The target is a DUF596 domain-containing protein from Spirosoma, possibly just one domain of it: MTLSIDTYTSIIDHLKSQFFATGELWAVTAYANDYGIIGDYTSYKNRIDLFSSVLEEILRMKEARVGSKGEFLSGSPEEQDTQFKNAFPTTLEEMNEKAAYWWYLDECPGGLVWYTDIDDNEFETSPTGDGRFYLWT

The starting binder is a nanobody, numbered sequentially rather than by an antibody scheme: QVQLQESGGGLVQAGGSLRLSCAASGNIFIFGLMGWYRQAPGKEREFVAGILGSDTSYADSVKGRFTISRDNAKNTVYLQMNSLKPEDTAVYYCAAGNQALGLDYWGQGTQVTVSS

Modelled complex:
């Protein structure tokens, strides 16, 4: 699935605005039509495909990385995205029951780590080594 | 560092209600996940309720009786507990998670005692 640059930018800017985690990306997939995306987003497969497409783009644009237990996930954007695709619960019903906490279970590959200029002790940050910060969500 | 402080516990008769509060330091928007756990004497700590964005989840034993909510302006999470039973007697803990770090932050707990 490939979206227009404007559509990716709109979603990614929303996520960056508050340094949201992957759970908010999942919430975005439920109202994808509000972003002008055509399709049936009551479909679990369509939501996963959209989640995957946006996550890959975040990684390709180097807006964020994926972290797991304080370590960066290895692999290409596509390989990391495949880990998420393979980890989602089998059914939408199961995902809906777990959506508040599934992201924090060991079967979830990890969470977003944003690149930022913010040096604020109210966030969990670590230096990048080039004057910027990783912000761990 | 995130710090969590629970309040609102106490003694209540069966069928009564309590509202627990959890005040968080730090920016709880970033974590997304806030939750309540409880531990009765001699039992393991168990999940009660969680909130992540607009999504909520509840343990089966509390569904329909307990409601979790969040006030982001006050950095506070609430647990409204209705139709309380003696089996709900426990120390209730507020928790927050950092997904990418795999870290949990815990409050000190607040005692809830439900008398028959």
């Amino acid at each position: 699935m490939t979206l227009s640059i404007d559509t990716y930018t709109s979603i990614i800017d929303h996520l960056k605005s508050q340094f949201f985690a992957t759970g908010e990306l999942w919430a975005v997939t439920a109202y994808a039509n509000d972003y002008g995306i055509i399709g049936d987003y009551t479909s679990y497969k369509n939501r996963i495909d959209l989640f995957s497409s946006v996550l890959e783009e975040i990684l390709r644009m180097k807006e964020a990385r994926v972290g797991s237990k304080g370590e960066f996930l290895s692999g290409s954007p596509e390989e990391q995205d495949t880990q998420f695709k393979n980890a989602f619960p089998t059914t939408l019903e199961e995902m809906n029951e777990k959506a508040a906490y599934w992201w924090y279970l060991d079967e979830c590959p990890g969470g977003l780590v944003w690149y930022t200029d913010i040096d604020d002790n109210e966030f969990e940050t670590s230096p990048t080594g080039d004057g910027r910060f990783y912000l761990w969500t | 560092q995130v710090q969590l402080q629970e309040s609102g516990g106490g003694l209540v008769q069966a069928g009564g209600s309590l509202r627990l509060s959890c005040a968080a330091s730090g920016n709880i928007f970033i974590f997304g996940l806030m939750g309540w756990y409880r531990q009765a004497p001699g039992k393991e700590r168990e999940f009660v309720a969680g909130i992540l964005g607009s999504d909520t989840s509840y343990a089966d034993s509390v569904k329909g009786r307990f409601t979790i909510s969040r006030d982001n302006a006050k950095n506070t999470v609430y647990l409204q507990m209705n139709s309380l039973k003696p089996e709900d007697t426990a120390v209730y803990y507020c928790a927050a998670g950092n997904q990418a770090l795999g870290l949990d932050y815990w409050g000190q707990g607040t005692q809830v005692t439900v008398s028959s």

The site combines helices, strands and loops. The nanobody's CDR1 and CDR2 loops meet target Ala100, Tyr101 and Tyr104, while CDR3 reaches target Thr22, Glu124, Trp136 and the backbone around Gly70. All structures and binding effects here are computed, and none has been tested experimentally. Every edit is to the binder, and each variant is compared with its parent, the best design so far.

Q: What does p.Ala100Pro do in CDR3?

A: Predicted binding is reduced. Proline adds contact with target Val113 and Thr137 but loses alanine's backbone hydrogen bond to target Ser68. Its ring restricts the backbone and removes the amide hydrogen, which may suit this loop poorly. Alanine stays.

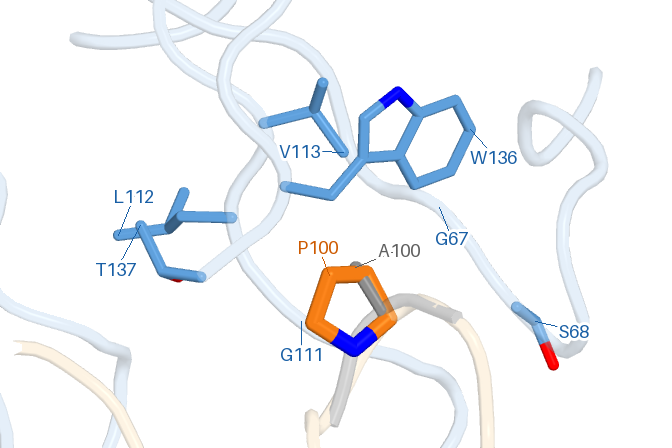
The p.Ala100Pro edit near target Ser68, Val113 and Trp136, with the old side chain gray, the new one orange and target residues blue. Only one of the repeated predictions is pictured each time, with dashes for its possible hydrogen bonds; the text goes by what most predictions agree on, which may be fewer bonds.

Q: How does p.Phe31Asn in CDR1 fare?

A: This variant is expected to be a stronger binder. Phenylalanine only grazes target Tyr104, whereas asparagine hydrogen-bonds to the backbone of target Gln18 and Phe19 and touches Phe20. Its small amide plausibly satisfies exposed backbone groups. The variant becomes the parent.

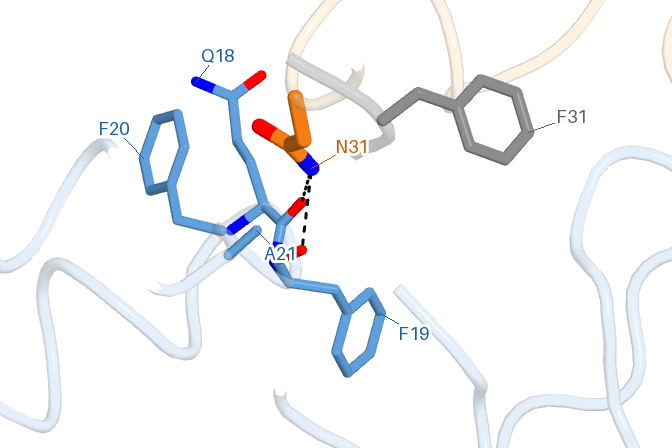
The p.Phe31Asn edit near target Gln18, Phe19 and Phe20, with the old binder overlaid on the new pose.

Q: What follows from p.Asn31Leu with p.Leu52Phe?

A: The pair is computed to be unfavorable. Leu31 cannot make asparagine's side-chain hydrogen bonds and only brushes the target. In CDR2, Phe52 keeps target Ala100 and Trp103 and adds Ala21, Gly23 and Tyr104. The lost bonds may outweigh that extra packing, though neither edit is isolated. Both are dropped.

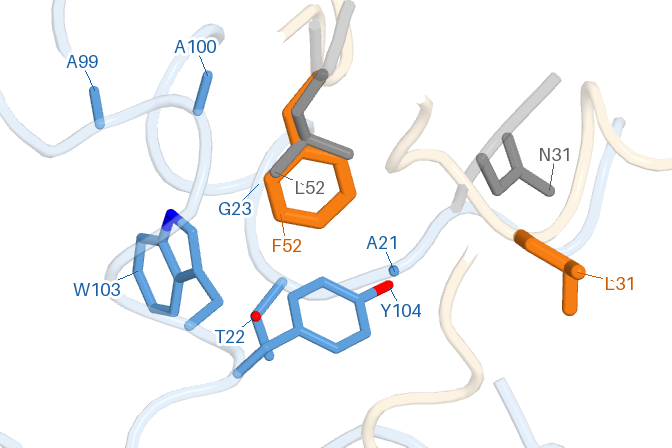
The p.Leu52Phe and p.Asn31Leu edits near target Ala21, Trp103 and Tyr104.

Q: And p.Leu101Ile with p.Tyr105Val, both in CDR3?

A: Predicted binding is greatly reduced, so the parent stands. Isoleucine still lies against target Glu124 and Trp136, while valine loses tyrosine's hydrogen bond to Glu124. Binder Asn27 also leaves target Phe123. Branching close to the backbone might strain the loop, but the contacts cannot apportion the cost.

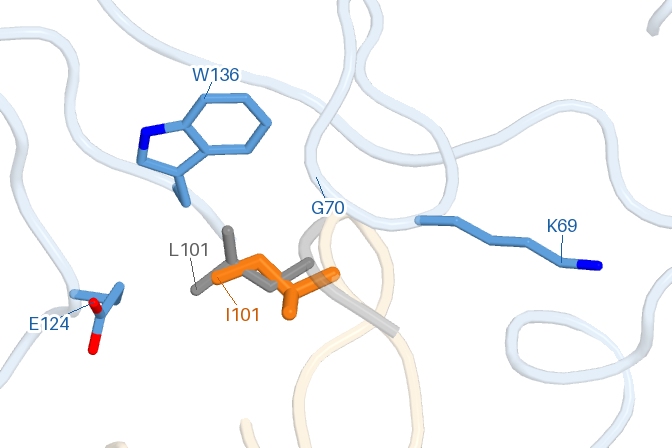
The p.Leu101Ile edit beside target Glu124 and Trp136.

Q: What happens with p.Asn31Phe and p.Gly97Phe?

A: Together they are predicted to stabilize the complex, giving a new parent. The restored Phe31 trades hydrogen bonds for packing against target Gln18 and Phe20. In CDR3, Phe97 rests against target Tyr104, which glycine hardly reaches. This variant differs from the start only at position 97, so that edit earns the gain over the start, probably through aromatic packing.

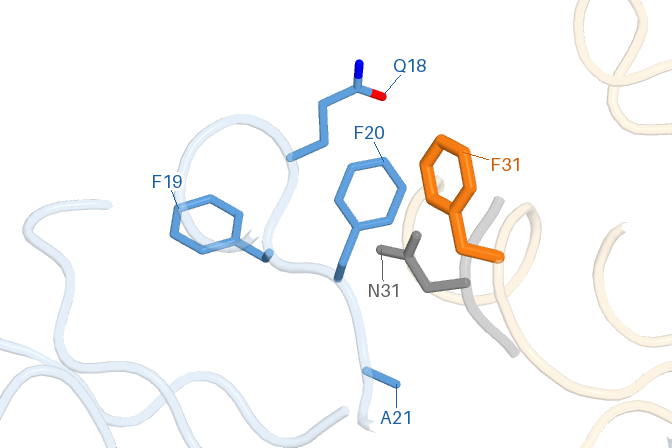
The p.Asn31Phe edit beside target Gln18 and Phe20.

Q: What is the effect of p.Gly32Pro with p.Leu101Arg?

A: The variant is expected to be a much weaker binder and is set aside. Pro32 touches target Ala21, but its neighbors suffer: Phe31 loses its packing, and Leu33 loses a backbone hydrogen bond to target Tyr104. Arg101 keeps target Trp136 and gains a backbone bond to Gly70, yet leaves Glu124. Either edit could be responsible.

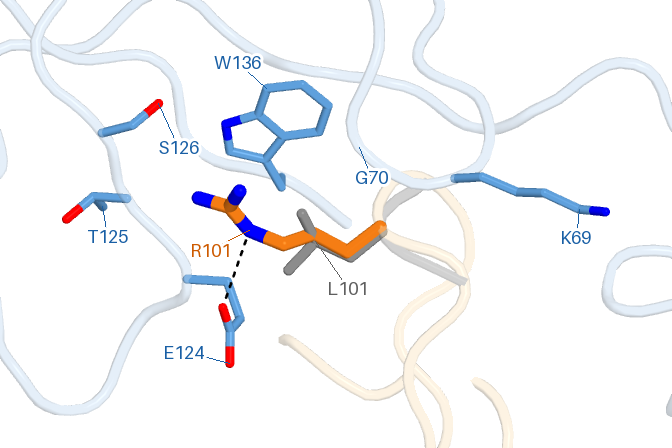
The p.Leu101Arg edit near target Gly70, Glu124 and Trp136.

Q: How about p.Leu52Lys with p.Asn98His?

A: These edits are computed to be strongly unfavorable and are not kept. In the parent, Leu52 meets target Ala100 and Trp103, and CDR3's Asn98 hydrogen-bonds to the backbone of target Trp136. The variant cannot be placed reliably, so its contacts are unknown. A charge against that nonpolar patch is one possible cause.

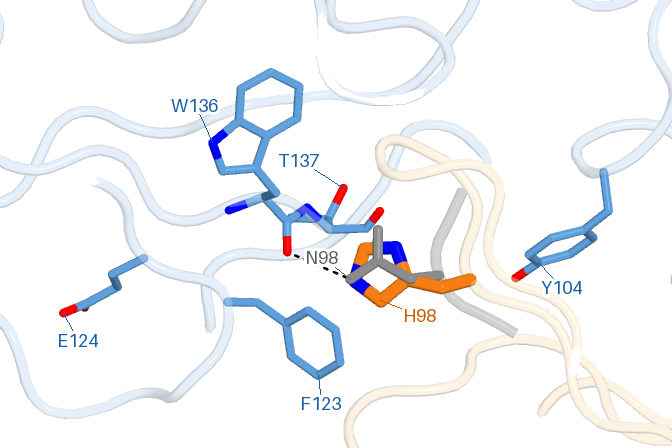
The p.Asn98His edit near target Glu124, Trp136 and Thr137.

Q: What does p.Leu52Ala do alongside p.Leu101Arg?

A: Predicted binding falls sharply, and the parent stays. The shorter Ala52 keeps target Ala100 but loses Trp103. Arg101 touches target Trp136 and hydrogen-bonds to the backbone of Glu124 without forming a salt bridge. Both positions give up a leucine, so lost hydrophobic packing is a reasonable inference.

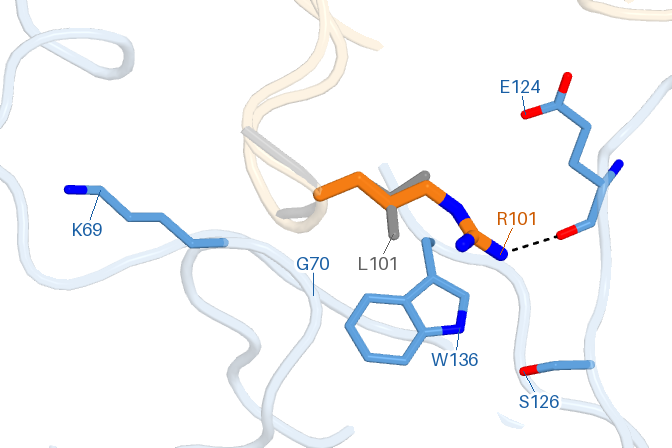
The p.Leu101Arg edit with target Glu124, Ser126 and Trp136.

Q: And p.Leu52Ala alongside p.Asn98Arg?

A: This pair is predicted to destabilize the complex and is dropped. Ala52 again loses target Trp103. Arg98 preserves the hydrogen bond to target Trp136, touches Thr137 and forms a salt bridge with Glu124. The smaller penalty suggests that arginine is better tolerated at 98 than at 101.

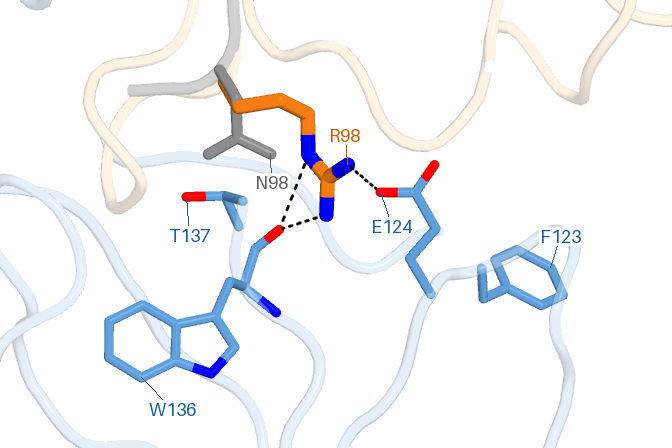
The p.Asn98Arg edit near target Glu124, Trp136 and Thr137.

Q: What comes of p.Phe97Asn with p.Asn98Gln?

A: A much weaker binder is expected, so neither edit is kept. Asn97 still touches target Tyr104, and Gln98 keeps the bond to target Trp136 while reaching Thr137. These similar contacts explain little, although an amide offers Tyr104 less nonpolar surface than a phenyl ring does.

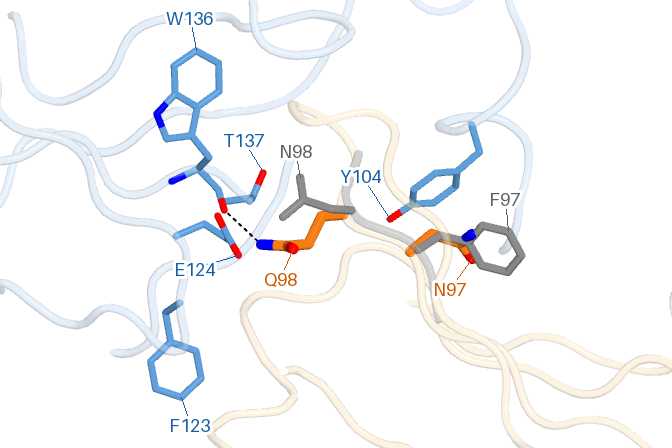
The p.Asn98Gln and p.Phe97Asn edits near target Tyr104 and Trp136.

Q: What does p.Met34Ile do in CDR1?

A: The edit is computed to be unfavorable, and methionine stays. Neither side chain makes a lasting target contact, so the effect is presumably indirect. Nearby contacts shift, with binder Ile30 gaining target Phe123 and Phe31 losing target Gln18 and Phe20.

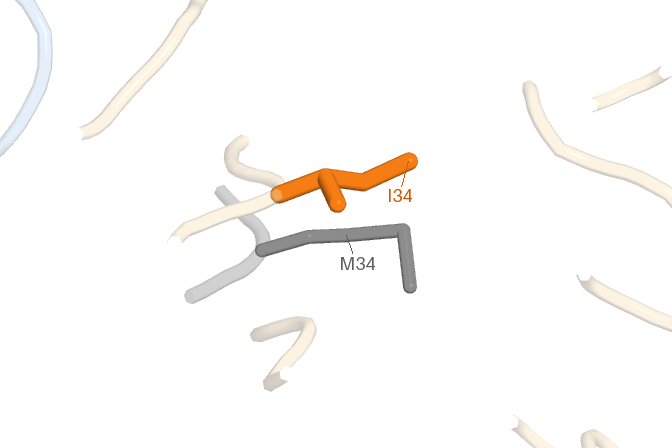
The p.Met34Ile edit, with no target residue near enough to draw.

Q: How does p.Gly32Pro fare alone?

A: It is predicted to destabilize the complex greatly and is discarded. Proline only skims target Ala21, while Phe31's packing and Leu33's backbone bond to target Tyr104 disappear again. This edit suffices for a large loss, probably because CDR1 needs a backbone shape that glycine permits and proline does not.

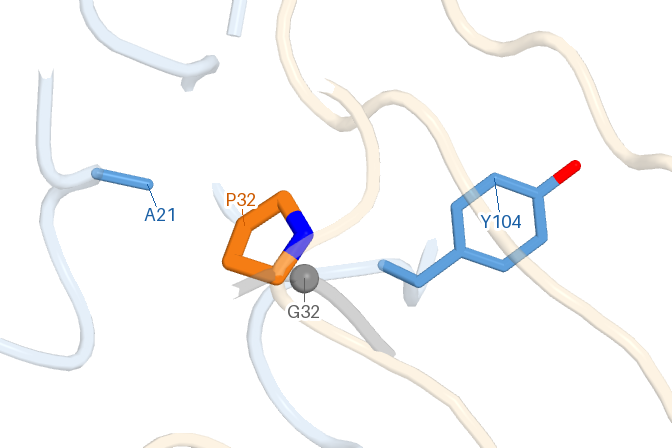
The p.Gly32Pro edit near target Ala21 and Tyr104.

Q: What about p.Leu33Met with p.Tyr105Arg?

A: Predicted binding is improved, and this variant becomes the parent. Met33 keeps leucine's contacts with target Tyr101 and Tyr104, including the backbone bond. Arg105 gives up target Glu124 and finds no stable partner, so that hydrogen bond appears dispensable. Binder Phe31 loses its packing, but Phe29 gains target Phe19, Phe123 and Leu135. This hydrophobic cluster may explain the gain, though neither edit can be credited alone.

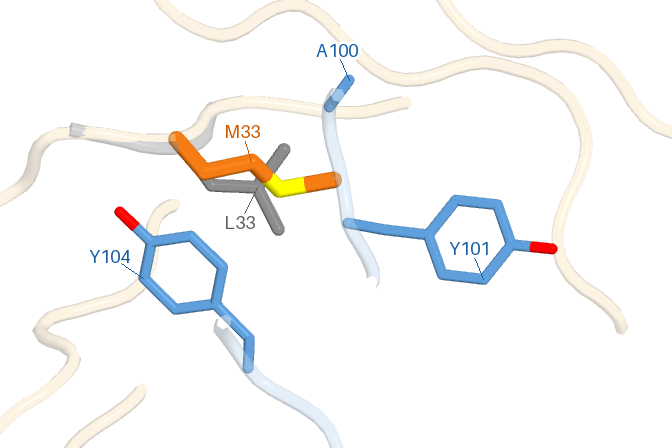
The p.Leu33Met edit beside target Tyr101 and Tyr104.

Q: What results from p.Phe97Trp with p.Leu103Tyr in CDR3?

A: The combination is computed to be highly unfavorable, leaving the parent in place. Trp97 still meets target Tyr104, and Tyr103 hydrogen-bonds to target Glu124, which leucine scarcely touches. However, binder Phe29 loses target Phe19 and Leu135, and Leu52 loses target Tyr104. The bulkier rings may displace neighboring loops.

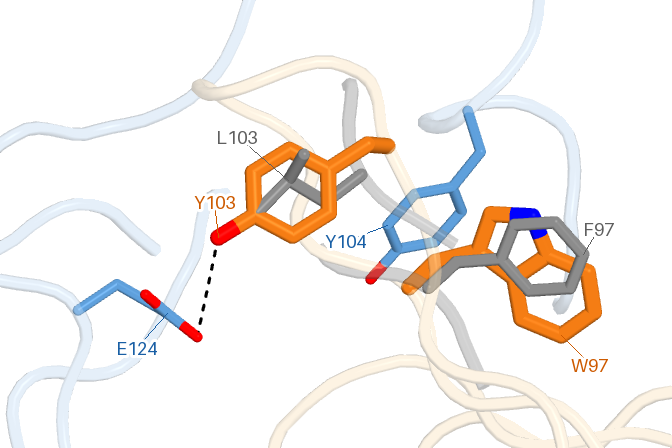
The p.Phe97Trp and p.Leu103Tyr edits near target Tyr104 and Glu124.

Q: How do p.Ile30Leu and p.Asn98Asp fare?

A: Predicted binding is much reduced, and both are dropped. In CDR1, Leu30 loses isoleucine's contact with target Glu124. Asp98 loses the hydrogen bond to target Trp136, plausibly because a carboxylate cannot donate one, and its charge may be repelled by Glu124. Their separate effects are unresolved.

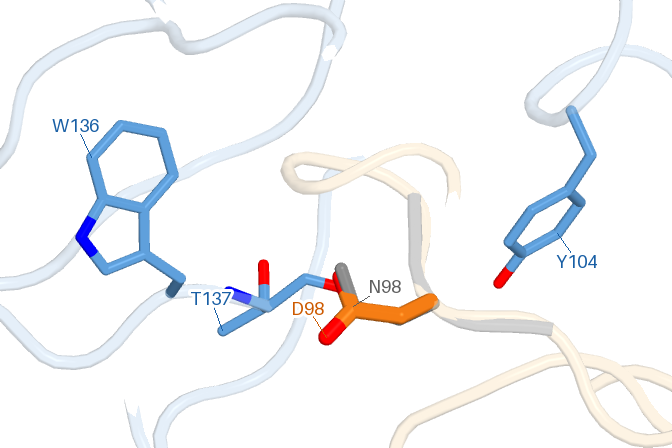
The p.Asn98Asp edit near target Tyr104, Trp136 and Thr137.

The best design carries p.Leu33Met, p.Gly97Phe and p.Tyr105Arg. It has a confidently modeled interface and is expected to be a much stronger binder than the start.

Its sequence is: QVQLQESGGGLVQAGGSLRLSCAASGNIFIFGMMGWYRQAPGKEREFVAGILGSDTSYADSVKGRFTISRDNAKNTVYLQMNSLKPEDTAVYYCAAFNQALGLDRWGQGTQVTVSS

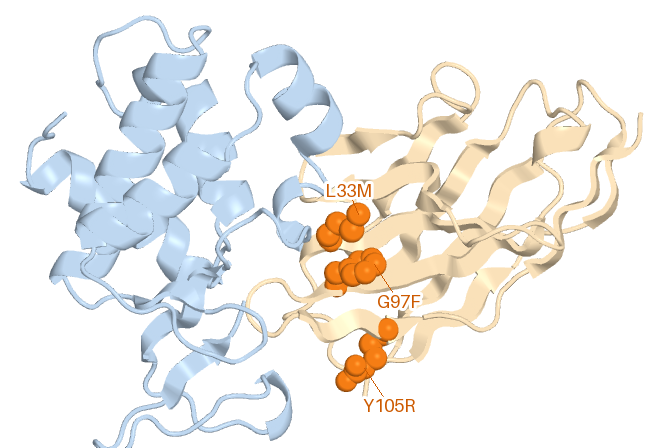
The final complex, with the target pale blue, the binder pale orange and side chains that differ from the start shown as orange spheres.

For this target, the predictions favor nonpolar packing around its aromatic residues: binder Phe97 against target Tyr104, Met33 against Tyr101 and Tyr104, Leu52 against Ala100 and Trp103, Leu101 against Trp136, and Phe29 among Phe19, Phe123 and Leu135. Hydrogen bonds to the target's backbone come from binder Ser57, Asn98, Gln99 and Ala100, with a small side chain preferred at 100. Asparagine also helps at 31, though it is untested alongside Phe97.

The predictions argue against proline at binder positions 32 and 100, and isoleucine at 34. Less certainly, because the edits come in pairs, they disfavor shrinking or charging Leu52, replacing Asn98 or Leu101, and swapping Phe97 for a polar or larger residue. No variant that gains a hydrogen bond or salt bridge to target Glu124 improves predicted binding, so such a bond looks a poor trade for hydrophobic packing.